User: The target is a bacterial nucleotidyltransferase.

Target sequence: MTSAFERLLADLSEAGVDYILVGGLAVAFCGHVRATEDVDILVQVDDENLARLLEVLAGFGEGAASGLQADDFTLEEGAIRVVEEFPLDIFTQMSGYRYEDLESMTTTRRVNDHTIRHLNIEGLITLKEESLRDKDQMDVAALRRIQEEEE

Starting minibinder: MKKFDTIEIELNIGGIPMRVIMKRKNAKKDIELLMKEVDDEEEYERLEELAKEYEEYLEEKKKKQ

Expert: All structures and outcomes here are model predictions, untested by experiment.

User: What does Phe4Arg+Met18His+Val20Trp+Lys25His do to the binder?

Expert: It ranks about the same, so the start remains the current lead. On the binder's second strand, Trp20 keeps valine's contact with target Arg81, while His18 loses methionine's. In the first helix, position 25 trades its salt bridge to target Glu62 for a hydrogen bond.

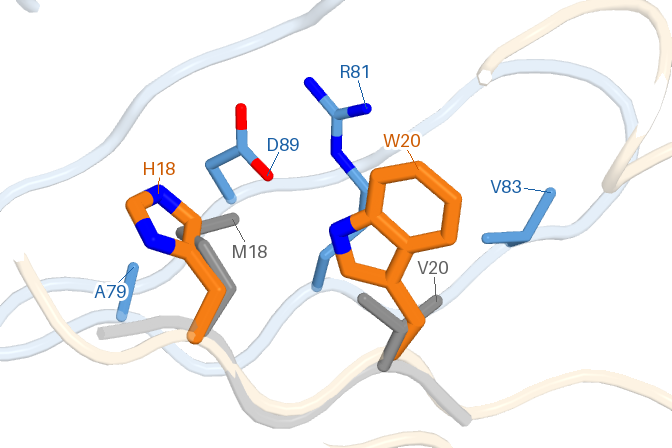
Met18His and Val20Trp near target Ala79 and Arg81, with old side chains gray, new ones orange and target residues blue. Throughout, dashed lines are the polar contacts of just the one model drawn; some don't hold up in repeat predictions, and the text doesn't count them.

User: And Met1Asn+Glu53Lys?

Expert: This step ranks better and becomes the current lead. Neither the terminal residue nor position 53, in the second helix, touches the target steadily before or after, so contacts don't explain the gain.

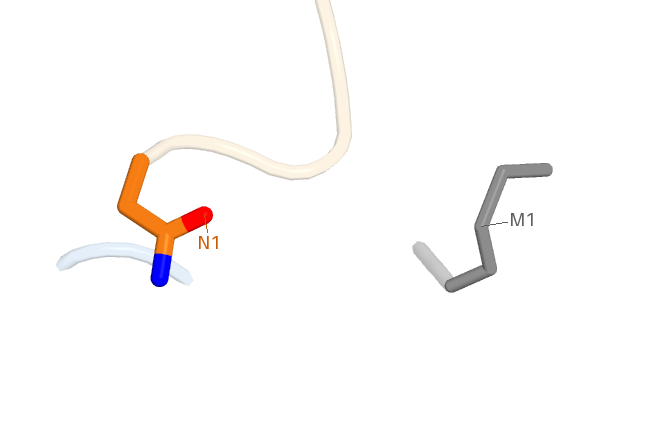
Met1Asn, with the old binder laid onto the new pose and no target residue close enough to draw.

User: What about Phe4Met+Lys23Leu?

Expert: Predicted affinity is essentially unchanged, and the lead stays. Loop residue 4 keeps only target Gly63. On the second strand, Leu23 gives up salt bridges to target Glu62 and Glu84 and rests against Glu62 and Ala64, suggesting that the charge is dispensable.

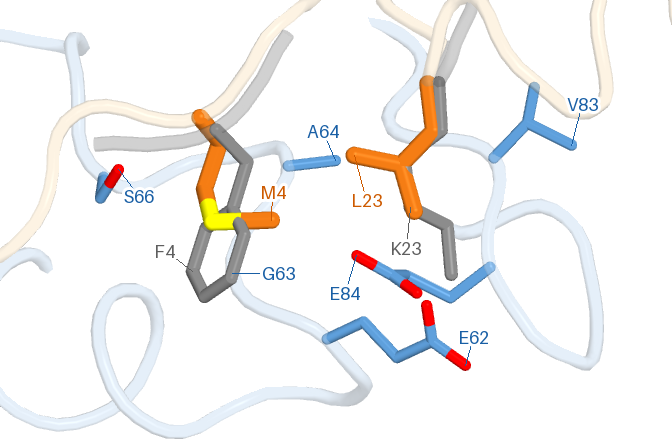
Lys23Leu and Phe4Met near target Glu62, Gly63, Ala64 and Glu84.

User: How does Lys2Met+Phe4Leu+Lys25Pro+Glu37Gly fare?

Expert: It is far less likely to bind, by the model. The binder's first helix loses salt bridges from Lys25 to target Glu62 and from Glu37 to target Arg81. Proline and glycine may also destabilize that helix.

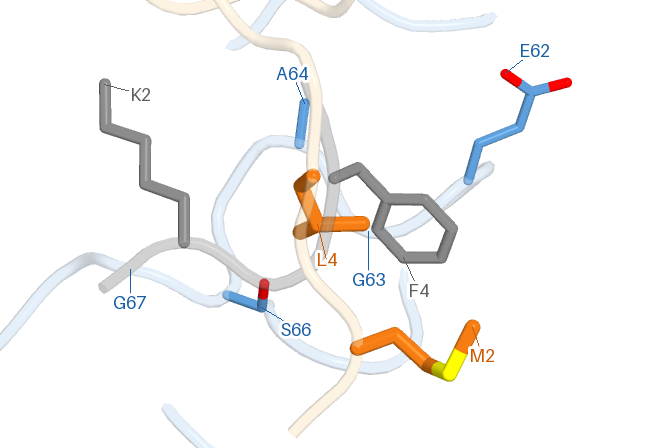
Phe4Leu and Lys2Met near target Glu62, Gly63 and Ser66.

User: Pro17Gln+Ile21Ala?

Expert: The pair ranks far worse. Both second-strand positions keep their backbone hydrogen bonds, but Gln17 loses proline's contact with target Glu77 and Gly78, and Ala21 cannot reach target Leu68. Strand pairing alone appears insufficient.

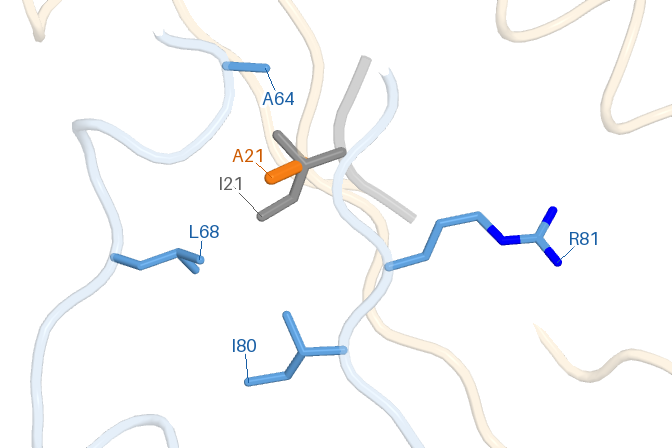
Ile21Ala near target Leu68 and Ile80.

User: What happens with Ile13Val+Met18Ile+Arg19Trp+Lys25Phe?

Expert: Affinity is expected to fall sharply. Uncharged aromatics erase the salt bridges from binder Arg19 to target Asp72 and from binder Lys25 to target Glu62, a plausible cause. Ile18 also loses target Ala79.

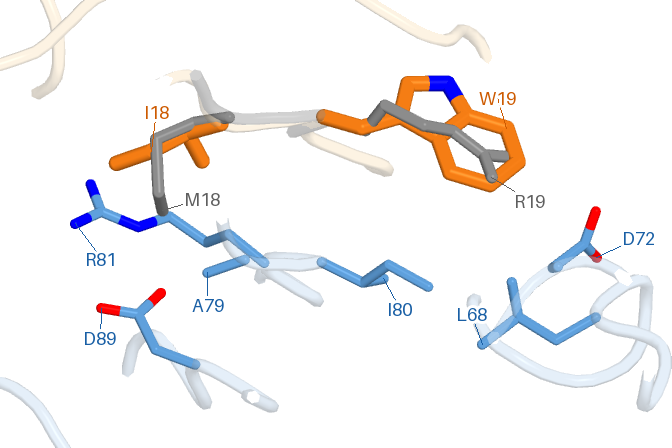
Arg19Trp and Met18Ile near target Asp72, Ala79 and Arg81.

User: And Lys3Arg+Met18Phe+Arg19Leu+Val20Ser?

Expert: This ranks worse. Binder Phe18 extends its contacts to target Asp89 and Phe91, but Leu19 cannot pair with target Asp72, and Arg3 leaves target Ser66. The added packing apparently fails to compensate.

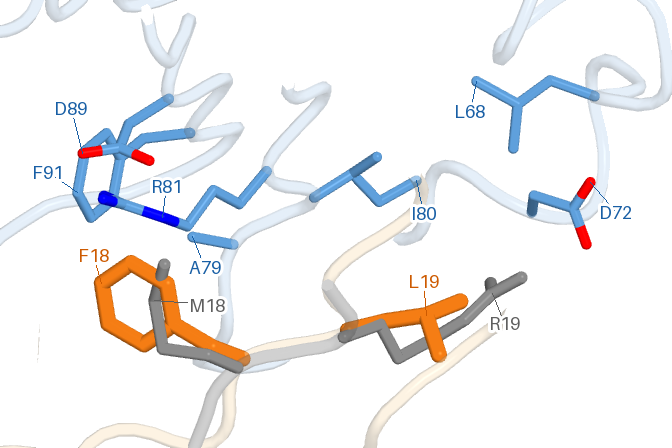
Arg19Leu and Met18Phe near target Asp72, Asp89 and Phe91.

User: What about Lys3Asn+Pro17Arg?

Expert: The ranking barely moves, leaving the lead in place. Binder Asn3 hydrogen-bonds to target Ser66, while Arg17 keeps its backbone bond to target Ala79 but loses proline's packing. That tolerance points toward Ile21Ala as the costlier edit in step 5.

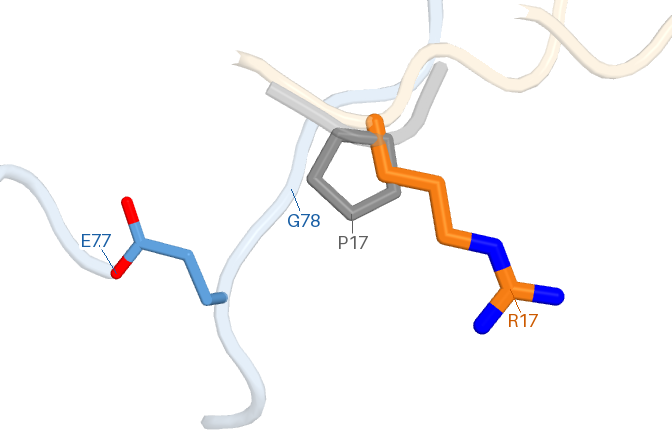
Pro17Arg beside target Glu77 and Gly78.

User: Lys2His+Arg19Asn+Ile21Leu+Glu37Gln?

Expert: By the model, binding is less likely. Binder Leu21 still meets target Leu68, but Asn19 loses the salt bridge to target Asp72, and Gln37 offers target Arg81 only a hydrogen bond. Neutralizing those charges may be the cost.

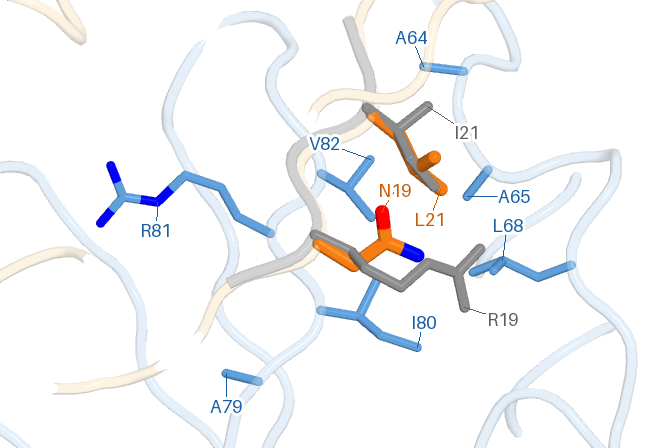
Ile21Leu and Arg19Asn near target Leu68, Ala79 and Arg81.

User: How about Glu10Pro+Lys23Met+Asn26His+Glu49Pro?

Expert: This is expected to enhance affinity and becomes the current lead. Binder Met23 swaps salt bridges for packing against target Glu62 and Ala64, and His26, in the first helix, adds a hydrogen bond to Glu62. Neither proline contacts the target steadily. Leucine at 23 brought no gain earlier, so His26 may matter, but no edit is isolated.

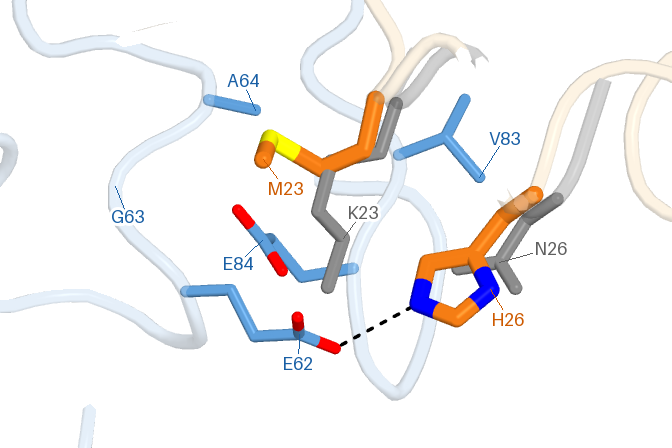
Lys23Met and Asn26His near target Glu62, Ala64 and Glu84.

User: What does Thr6Ile+Ile21Leu do?

Expert: It ranks worse. Ile6, on the first strand, still touches target Ala64, and Leu21 still touches target Leu68. Binder Phe4 loses target Ser66 and Arg19 lies less snugly against target Asp72, hinting at a small shift in fit.

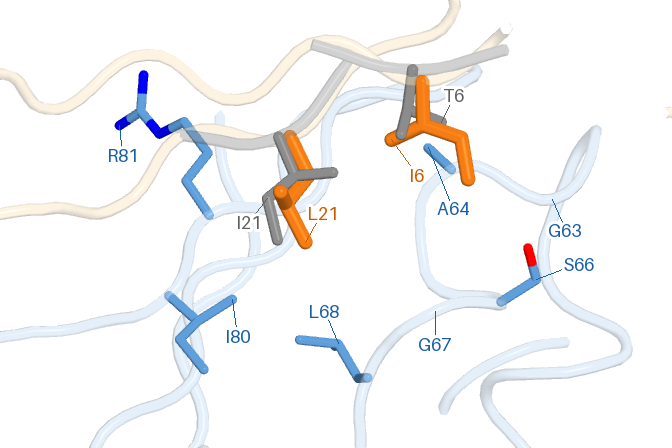
Ile21Leu and Thr6Ile near target Ala64, Ser66 and Leu68.

User: And Gly14Glu+Pro17Thr+Arg19Tyr+Ile21Lys?

Expert: Binding is far less likely, by the model, which cannot place the binder reliably. The edits remove target Asp72's positive partner and put a charge where isoleucine met hydrophobic target Leu68; either could hurt.

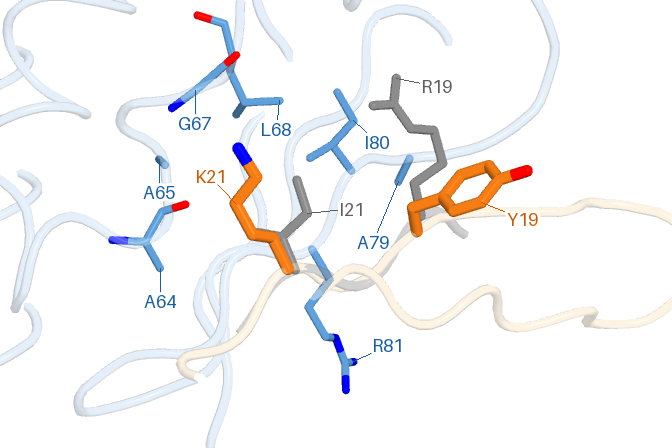
Ile21Lys and Arg19Tyr laid onto the earlier pose, near target Leu68, Ala79 and Arg81.

User: Glu8Pro+Ile21Leu?

Expert: Expected affinity drops. Binder Leu21 adds contact with target Ile80, but the Phe4 and Arg19 contacts slip as in step 11. Position 8 has no steady target contact, though proline could distort the first strand.

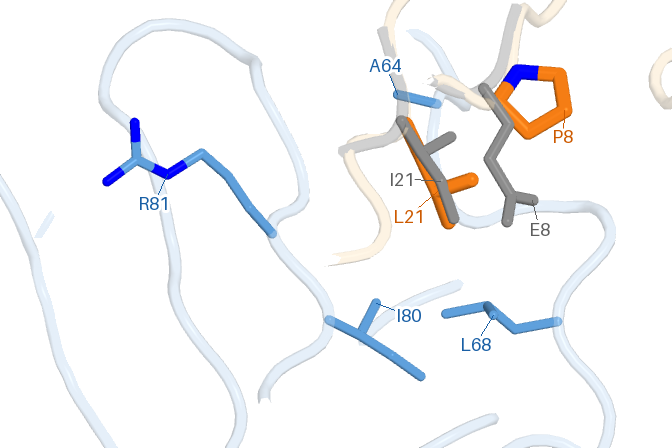
Ile21Leu and Glu8Pro near target Leu68 and Ile80.

User: What about Ile21Pro+Lys25Met+Asp30Glu+Glu37Arg?

Expert: It ranks far worse, with no dependable binding position. Proline lacks the amide hydrogen that binder residue 21 probably needs for pairing with target Arg81 and Val83. Binder Arg37 could also repel Arg81, and Met25 cannot form a salt bridge with target Glu62.

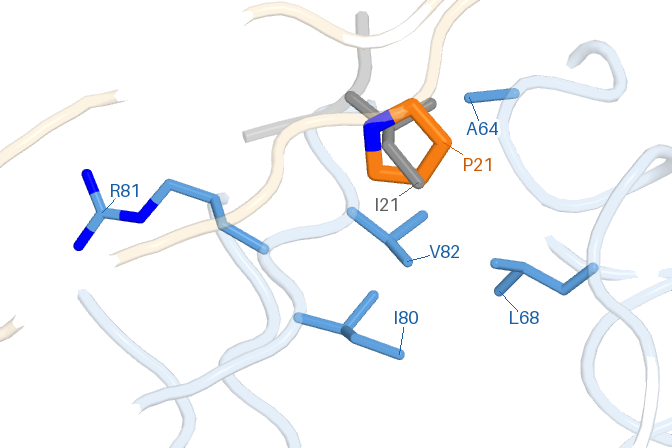
Ile21Pro near target Leu68, Arg81 and Val82.

User: How does Ile13Tyr+Val20Trp+His26Lys+Glu37Trp fare?

Expert: A large loss of affinity is expected, and the placement is uncertain. Binder positions 13, 20 and 37 all border target Arg81 in the lead. Trp20 was tolerated in step 1, so combined crowding or the loss of the acid at 37 seems a likelier cause.

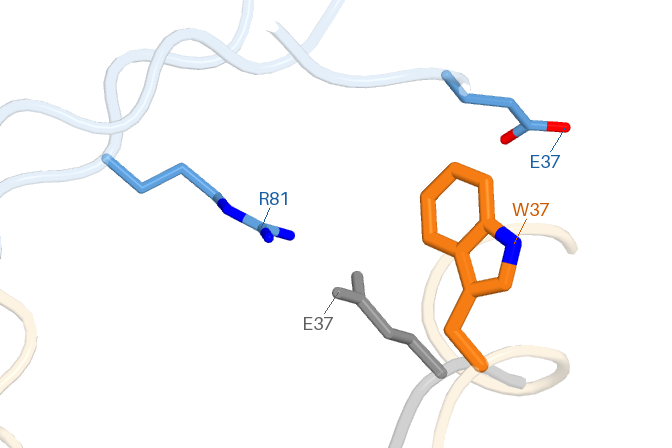
Glu37Trp laid onto the earlier pose, near the target's Arg81 and its own Glu37.

User: And Ile21Leu+Lys28His?

Expert: This ranks level with the lead, which stays. Binder Leu21 preserves the backbone bonds and the contact with target Leu68, while helix position 28 remains off the interface. Leucine can evidently serve, so its partner edits may explain the earlier losses.

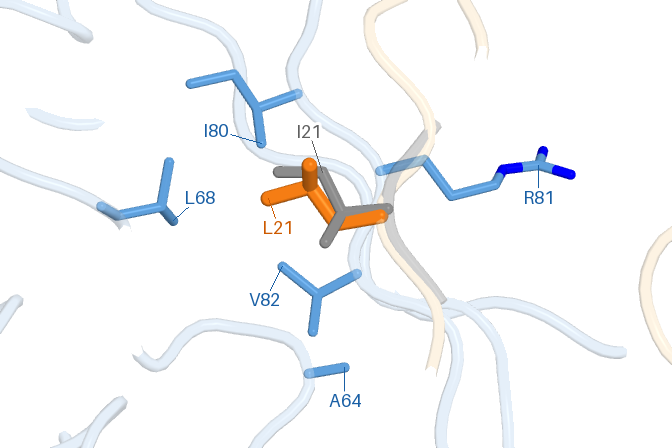
Ile21Leu near target Leu68, Ile80 and Val82.

User: Lys2Gln+Ile13Tyr+Met18Asp+Arg19Phe?

Expert: The model finds binding far less likely and settles on no reliable arrangement. Binder Asp18 puts an acid where methionine touched target Asp89, risking repulsion, and Phe19 removes the charge facing target Asp72.

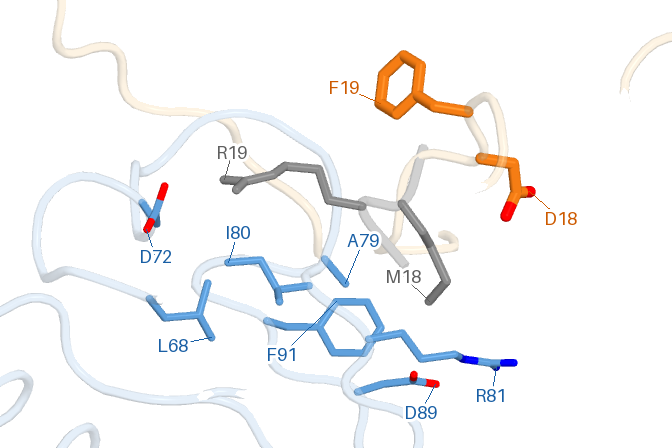
Arg19Phe and Met18Asp laid onto the earlier pose, near target Asp72, Arg81 and Asp89.

User: What about Arg19Lys+Ile21Val+Met23Ser+Asp30Ser?

Expert: It ranks far worse. Binder Lys19 keeps the salt bridge to target Asp72, and Val21 still reaches target Leu68, but the serines at 23 and 30 only graze target Ala64 and Val83. Shorter side chains may leave the interface too loose even with the charge preserved.

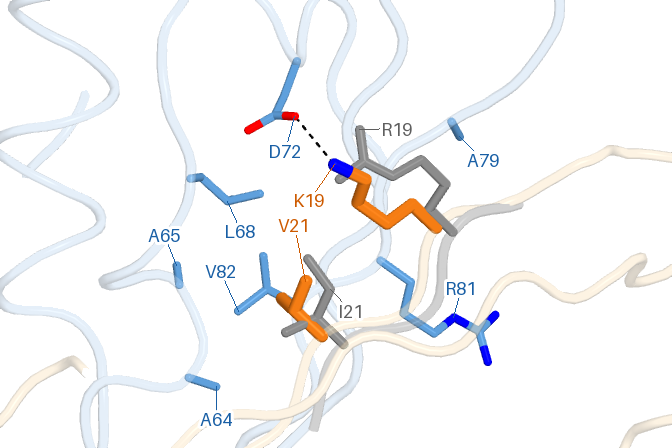
Ile21Val and Arg19Lys near target Leu68, Asp72 and Val82.

User: Which design is best overall, and what does this target want?

Expert: The step 10 design ranks best, with a confidently predicted interface. It carries Met1Asn+Glu53Lys and Glu10Pro+Lys23Met+Asn26His+Glu49Pro.

Final sequence: NKKFDTIEIPLNIGGIPMRVIMMRKHAKKDIELLMKEVDDEEEYERLEPLAKKYEEYLEEKKKKQ

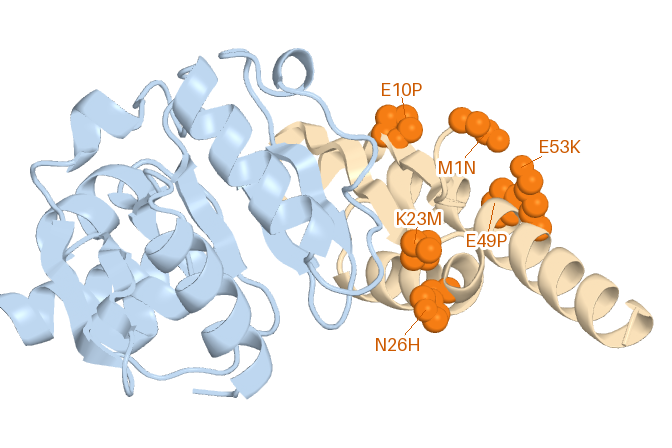
The final complex, with the target pale blue, the binder pale orange and side chains that differ from the start as orange spheres.

The predictions favor a binder strand whose residues 17, 19 and 21 pair through the backbone with target Ala79, Arg81 and Val83. Position 21 suits a sizeable hydrophobic side chain, preferably isoleucine, against target Leu68. Arg19 facing target Asp72 and Glu37 facing target Arg81 look worth keeping: every step replacing either ranks worse, though always alongside other edits.

Around target Glu62, the favored binder combination is Met23 for packing, Lys25 for a salt bridge and His26 for a hydrogen bond. Binder positions 4, 17, 18 and 20 tolerate some variety. The predictions argue against proline, charge or a tiny residue at 21, an acid at 18, and shrinking 23 and 30 together.